The target was the sulfurtransferase TusD.

Target sequence: MSALKYCLLVTGPAYGTQQASSAYQFAQAVVGAGHHLVSIFFYREGVLNANQLTAPASDEFDLVRAWQQLAAEQAVTLNVCVAAALRRGITDQHEAEQLNLAAANLQPGFTLSGLGALAEATLTCDRMVQF

Starting nanobody, numbered sequentially along the chain: EVQLVESGGGQVETGGSLRLSCQASGSPISLYTVAWFRQRPGKEREFVATIAQITGRKTYGSSVKGRFTISRDNAKSTVYLQMNSLKPEDTAVYYCYAFNPYSGSWGQGTQVTVSS

Predicted complex (target, then binder):
């Protein structure tokens, strides 16, 4: 069967709900089925998946680094809503300087993006799945 | 936990070459995706290159693509960054970073200085 292009929308935080962990399991299944996982857009509480300062226990699954590895392995674009991120204390160096914030904490491998990236994904992918 | 030691930095003229090494101990390098980052004076750390744990997929930052090559030698538990056609803009501290879904670890960095 033909490979499909998948994009994910993740609205839940890395810990405290099952939304992001379910999205990660789905992402692995999509890749394992031979489909193309093009991008993931992190919105609302989902922006917390990109917080470099997330430090789970040494025997816990580290979902933040799991996303980072997925992007490296599968060329998945990890887009983080800039407005939702800043509202929740997630920023890169550029935005931190513009806003005179004390530090930047966006995990490497994630990119701050506008909602235009989400809109483009909905128009160009074969499947958009929200978590 | 994995410990990373970078080496191979130093001073080199514009147009020259250097090879950086990132050697892992405490855990084999083969258990990690490995990336090189660099930090130019007064700037944030920027992505340079990565080699994925499982697929071996290599990715490069736009400013270094075509000039730098990342590679891995699992037998030596080492990842390399071959830097060719060096420019003064490449002057930075270069950091090795190894990560997987259970951990992430940075090296201490190695200085590269490219003189004009």
């Amino acid at each position: 069967m033909s490979a499909l292009k998948y994009c994910l929308l993740v609205t839940g935080p890395a810990y405290g709900t099952q939304q992001a962990s379910s999205a990660y399991q789905f992402a692995q299944a999509v890749v394992g089925a031979g489909h193309h996982l093009v991008s993931i857009f992190f919105y609302r509480e989902g922006v917390l998946n990109a917080n470099q300062l997330t430090a789970p226990a040494s025997d816990e699954f580290d979902l933040v680094r799991a996303w980072q590895q997925l992007a490296a392995e599968q060329a998945v674009t990890l887009n983080v809503c800039v407005a939702a991120a800043l509202r929740r204390g997630i920023t890169d160096q550029h935005e931190a300087e513009q806003l005179n914030l004390a530090a930047a904490n966006l995990q490497p491998g994630f990119t701050l993006s506008g909602l235009g990236a989400l809109a483009e994904a909905t128009l160009t992918c074969d499947r958009m799945v929200q978590f | 936990e994995v410990q990373l030691v970078e080496s191979g930095g130093g001073q080199v003229e514009t147009g020259g070459s250097l090879r950086l090494s990132c050697q892992a101990s405490g855990s084999p390098i083969s258990l990690y995706t490995v990336a090189w980052f660099r930090q130019r004076p007064g700037k944030e750390r920027e992505f340079v290159a990565t080699i994925a744990q499982i697929t071996g997929r290599k990715t490069y930052g736009s400013s270094v693509k075509g000039r730098f090559t990342i590679s891995r030698d699992n037998a030596k538990s080492t990842v390399y960054l071959q830097m060719n056609s060096l420019k003064p803009e490449d002057t930075a501290v270069y950091y090795c970073y190894a990560f997987n879904p259970y951990s992430g670890s940075w090296g201490q960095g190695t200085q590269v200085t490219v003189s004009s």

All structures and binding outcomes described here were predicted by computation rather than measured.

## Variant 1: Thr33Val

The binder's Thr33, in CDR1, formed a hydrogen bond with target Gln69. Binding was predicted to be greatly diminished by Thr33Val, and no reliable complex emerged. Valine has nearly the shape of threonine but no hydroxyl, so the lost hydrogen bond was the likely cause.

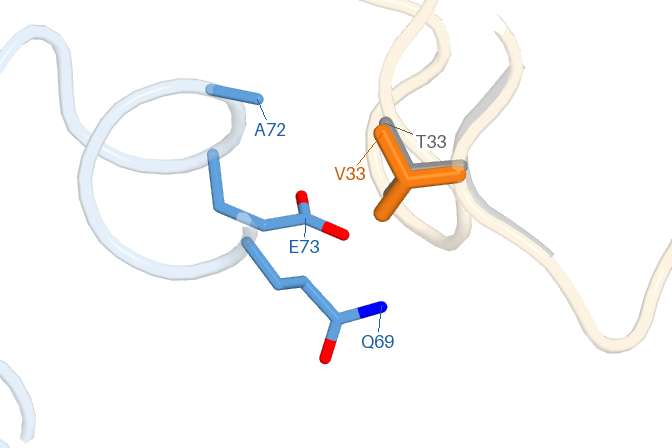
Thr33Val overlaid on the earlier pose near target Gln69, Ala72 and Glu73, with the old side chain gray, the new one orange and target residues blue. Dashes in these pictures mark polar contacts in a single prediction; the text follows the consensus of the predictions, so the two can differ.

## Variant 2: Asn100Ile

Asn100, in the binder's CDR3, only grazed target Arg65 and Gln69. Set against the running best, the Asn100Ile variant was a far weaker predicted binder, with no dependable pose. Such faint contacts did not explain the loss; asparagine may have supported the loop's shape.

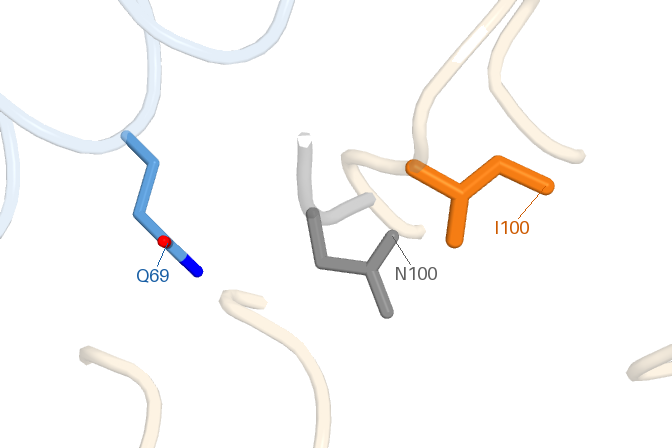
Asn100Ile overlaid on the earlier pose near target Gln69.

## Variant 3: Thr33Ala

This edit shortened the binder residue that hydrogen-bonded to target Gln69. Computed binding after Thr33Ala deteriorated sharply, and the binder could not be placed with certainty. Alanine, like valine, lacks a hydroxyl, which again pointed to the hydrogen bond.

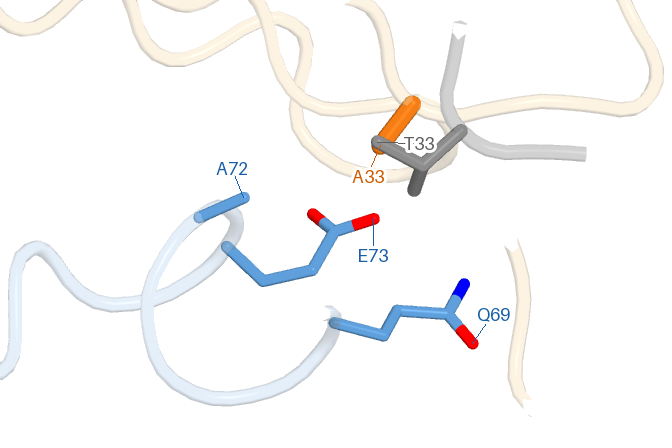
Thr33Ala with target Gln69, Ala72 and Glu73.

## Variant 4: Asn100Glu

Here a negative charge replaced the binder asparagine that brushed target Arg65 and Gln69. With Asn100Glu applied, predicted binding was severely reduced and no convincing pose remained. Although glutamate can pair with arginine, it served no better than isoleucine, suggesting a need for asparagine's particular geometry.

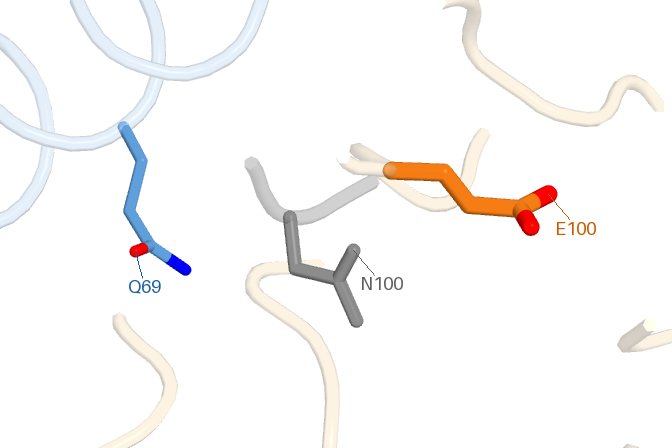
Asn100Glu overlaid on the earlier pose near target Gln69.

## Variant 5: Ala52Leu

The binder's Ala52, in CDR2, lay against target Ala72 and Glu73. Modelled binding was greatly diminished by Ala52Leu, leaving the complex unresolved. Leucine was probably too bulky for a spot where CDR2 closely approached the target helix.

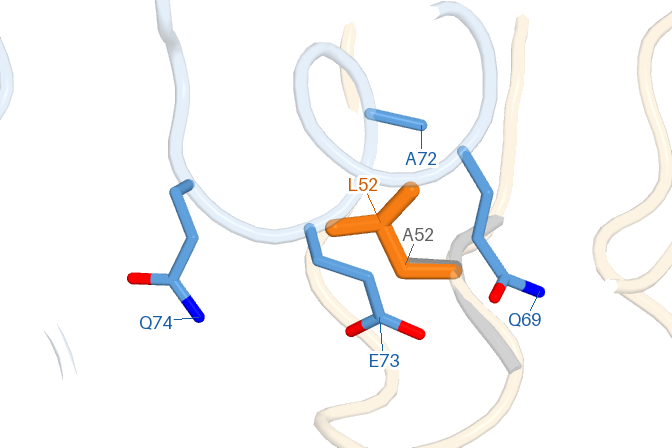
Ala52Leu overlaid on the earlier pose near target Gln69, Ala72, Glu73 and Gln74.

## Variant 6: Phe99Tyr

Phe99, in the binder's CDR3, rested on target Gln68 and Gln69. The Phe99Tyr variant was a stronger predicted binder and became the running best. Tyr99 kept both contacts and also reached target Arg65. Elsewhere, binder Arg57 gained a hydrogen bond to the backbone of target Ala71, while binder Pro101 lost contact with Gln69. The new hydroxyl had no evident partner, so a small adjustment in packing may have been responsible.

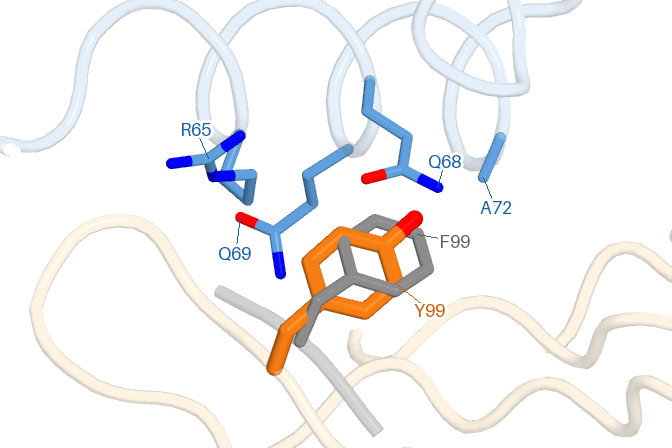
Phe99Tyr with target Arg65, Gln68, Gln69 and Ala72.

## Variant 7: Tyr102Phe

The binder's Tyr102, also in CDR3, packed against target Phe61. Predicted binding after Tyr102Phe deteriorated greatly, with no trustworthy pose. Since the ring was retained, packing alone did not account for this. The hydroxyl may have mattered beside the acidic target residues Glu60 and Asp62, though no hydrogen bond was seen.

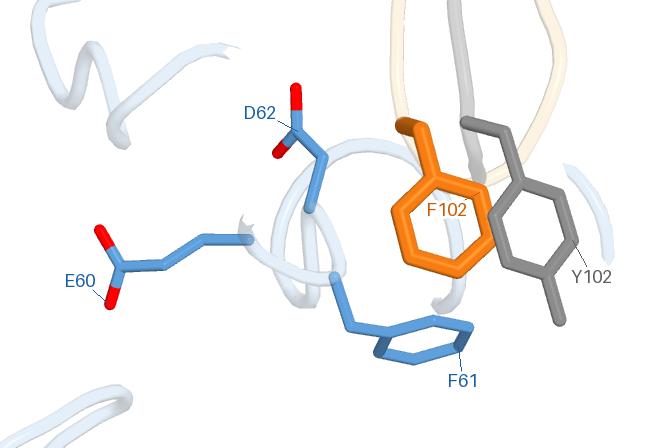
Tyr102Phe overlaid on the earlier pose near target Glu60, Phe61 and Asp62.

## Variant 8: Ile54Thr

Ile54, in the binder's CDR2, lay against target Glu73 and hydrogen-bonded to it through the backbone. With Ile54Thr applied, computed binding was roughly maintained, and the running best stood.

Thr54 kept the backbone bond and traded packing for a side-chain hydrogen bond to Glu73. Binder Tyr99 gained a bond to the backbone of target Gln68, but binder Ala52 and Arg57 lost their contacts with target Ala72 and Ala71, respectively. Gains and losses apparently balanced.

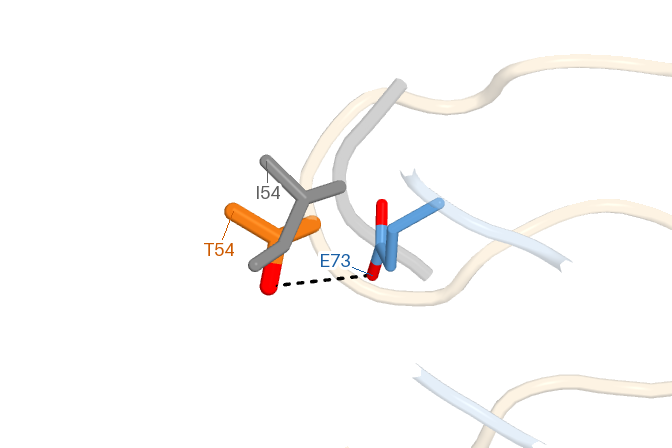
Ile54Thr with target Glu73.

## Variant 9: Thr55Arg

The binder's Thr55, in CDR2, hydrogen-bonded to target Glu73 through both backbone and side chain. Predicted binding was heavily diminished by Thr55Arg, and no settled pose was found. Despite its complementary charge, the long arginine probably could not reproduce the close bonding of threonine's hydroxyl.

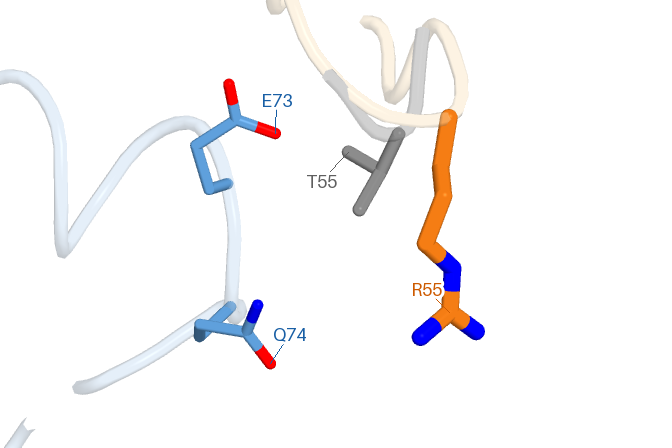
Thr55Arg overlaid on the earlier pose near target Glu73 and Gln74.

## Variant 10: Ser103Gly

Ser103, in the binder's CDR3, had no consistent contact with the target. The Ser103Gly variant was a stronger predicted binder than the running best and replaced it. Gly103 lightly touched target Asp62 and Arg65, while binder Arg57 lost its bond to target Ala71. These contacts hardly explained the gain; glycine's backbone freedom may have let the loop settle more comfortably.

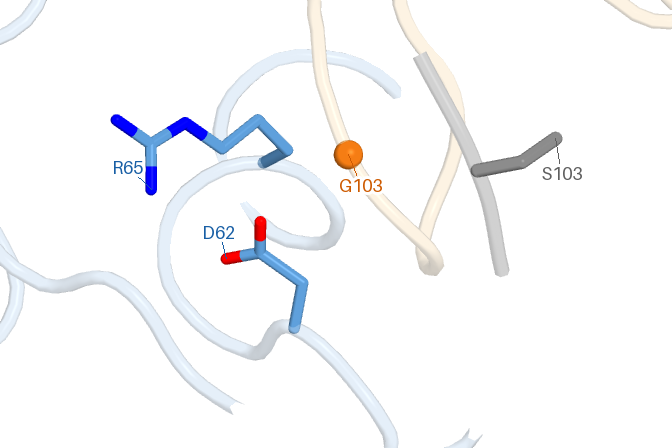
Ser103Gly with target Asp62 and Arg65.

## Variant 11: Tyr97Thr

The binder's Tyr97, at the base of CDR3, hydrogen-bonded to target Gln107. Modelled binding after Tyr97Thr deteriorated greatly. Thr97 made no lasting target contact. It still offered a hydroxyl, but presumably on too short a side chain to span the gap.

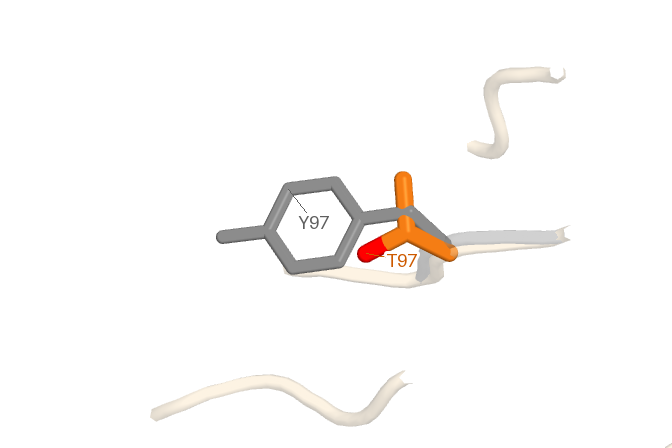
Tyr97Thr with the old binder overlaid on the new pose and no target residue close enough to draw.

## Variant 12: Thr55Leu

This edit put a hydrocarbon side chain where the binder's threonine hydrogen-bonded to target Glu73. With Thr55Leu applied, predicted binding was drastically reduced, and the pose became uncertain. Together with the arginine variant, this suggested that the position needed a compact hydrogen-bond donor.

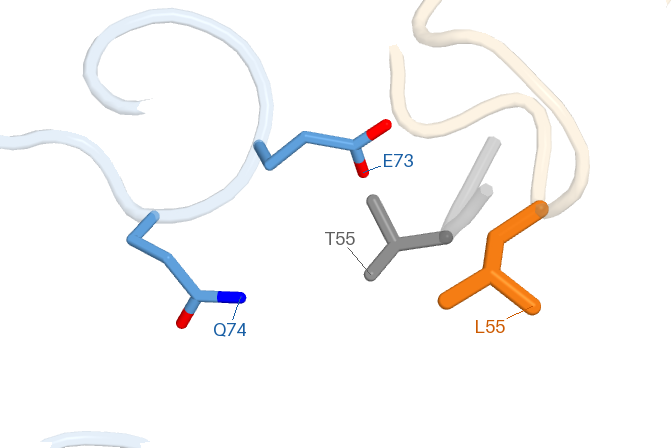
Thr55Leu overlaid on the earlier pose near target Glu73 and Gln74.

## Variant 13: Gly104Gln

Gly104, in the binder's CDR3, made only glancing contact with target Arg65. Computed binding was enhanced by Gly104Gln, and the edit was carried forward. Gln104 both packed against Arg65 and hydrogen-bonded to it. Glutamine probably suited the site because its stem could lie along arginine while its amide oxygen accepted a hydrogen bond.

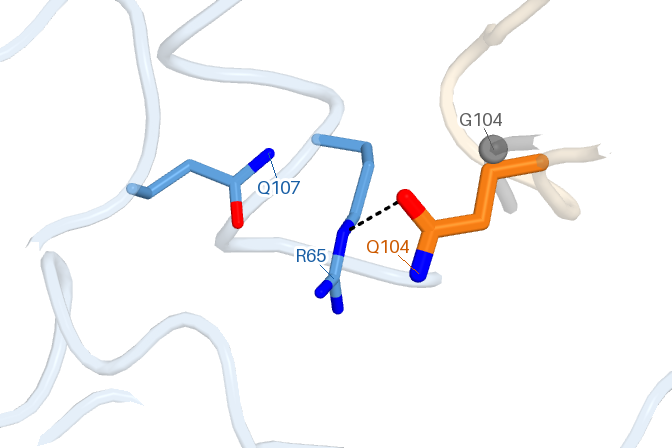
Gly104Gln with target Arg65 and Gln107.

## Variant 14: Ile54Leu

The binder's Ile54 still met target Glu73 through packing and a backbone hydrogen bond. The Ile54Leu variant was predicted to be about equivalent to the running best and was not adopted. Leu54 preserved both interactions. The backbone bond, shared by isoleucine, threonine and leucine, seemed to matter more than the side chain.

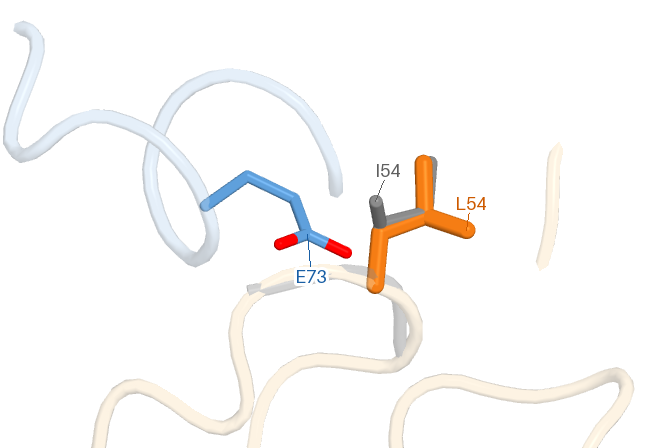
Ile54Leu with target Glu73.

## Variant 15: Pro101Tyr

Pro101, in the binder's CDR3, nestled against target Phe61 and Ala66 and formed a backbone-to-backbone hydrogen bond with Asp62. Predicted binding after Pro101Tyr deteriorated severely, without a credible pose. Tyrosine probably crowded this niche and removed the backbone restraint that proline supplied.

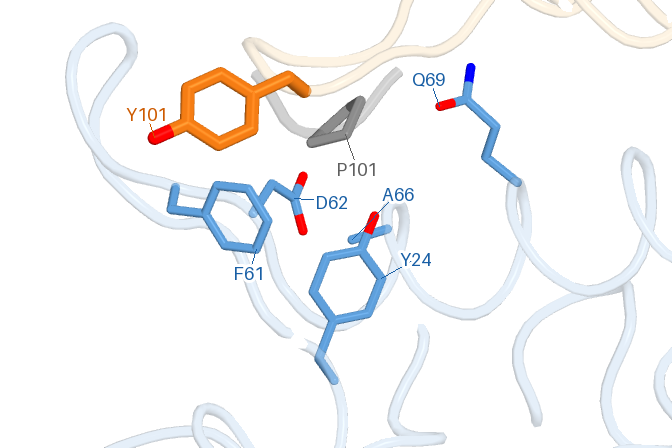
Pro101Tyr overlaid on the earlier pose near target Tyr24, Phe61, Asp62, Ala66 and Gln69.

## Variant 16: Tyr99Leu

The binder's Tyr99 lay across target Arg65, Gln68 and Gln69. With Tyr99Leu applied, modelled binding was reduced. Leu99 touched the same residues, but a hydrogen bond that binder Tyr97 had by then formed with Gln68 disappeared. A flat ring may have covered this surface, and supported Tyr97, better than a branched chain did.

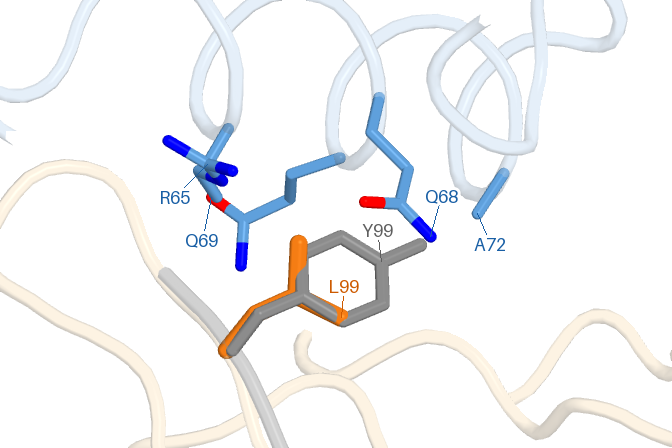
Tyr99Leu with target Arg65, Gln68, Gln69 and Ala72.

## Variant 17: Tyr99Phe

This edit restored the binder's original residue at the position facing target Arg65, Gln68 and Gln69. Predicted binding was essentially unaffected by Tyr99Phe, and the running best kept tyrosine. Phe99 made the same contacts, implying that the ring mattered more than the hydroxyl. Tyrosine's earlier advantage was no longer evident with Gly103 and Gln104 present.

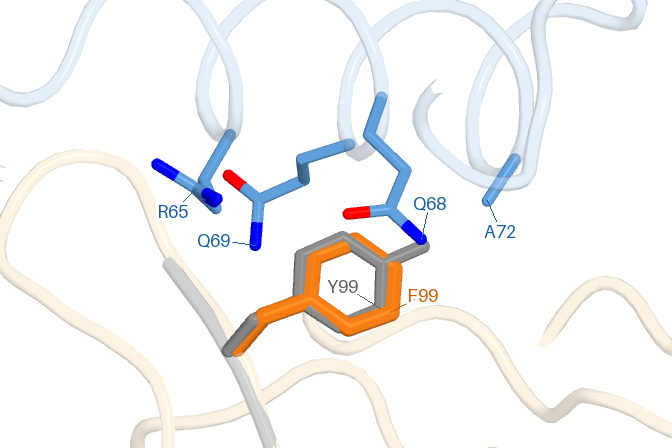
Tyr99Phe with target Arg65, Gln68, Gln69 and Ala72.

## What the predictions favored

The best design combined Phe99Tyr, Ser103Gly and Gly104Gln. Its interface was modelled with confidence, and it was predicted to bind far better than the starting nanobody.

Final sequence: EVQLVESGGGQVETGGSLRLSCQASGSPISLYTVAWFRQRPGKEREFVATIAQITGRKTYGSSVKGRFTISRDNAKSTVYLQMNSLKPEDTAVYYCYAYNPYGQSWGQGTQVTVSS

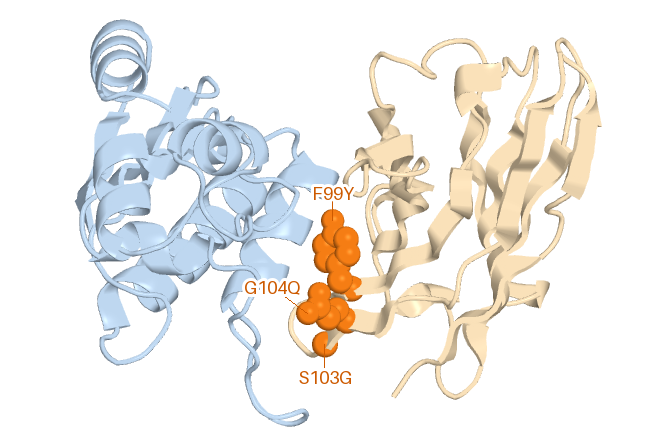
The final complex, with the target pale blue, the binder pale orange and the side chains that differ from the start as orange spheres.

The predictions favored a binder fitted closely to the target helix running from Arg65 to Glu73. Hydroxyls on binder Thr33 and Thr55 met target Gln69 and Glu73, and a small residue at binder position 52 apparently left room for this approach. Position 54 accepted threonine or leucine with its backbone bond intact.

In CDR3, they favored the reach of Tyr97 toward target Gln68 and Gln107, an aromatic ring at 99, and Pro101 and Tyr102 against target Phe61. Asn100 and Gly103 were preferred, possibly for loop shape, as was Gln104 for engaging target Arg65. Binder Gln53, Arg57, Phe37 and Glu44 also touched the target but went untested.

The predictions argued against removing the hydroxyl at binder position 33 or 102, adding bulk at 52, 55 or 101, shortening Tyr97, losing the ring at 99, or replacing Asn100. An opposite charge near a charged target residue was not enough to make an edit favorable.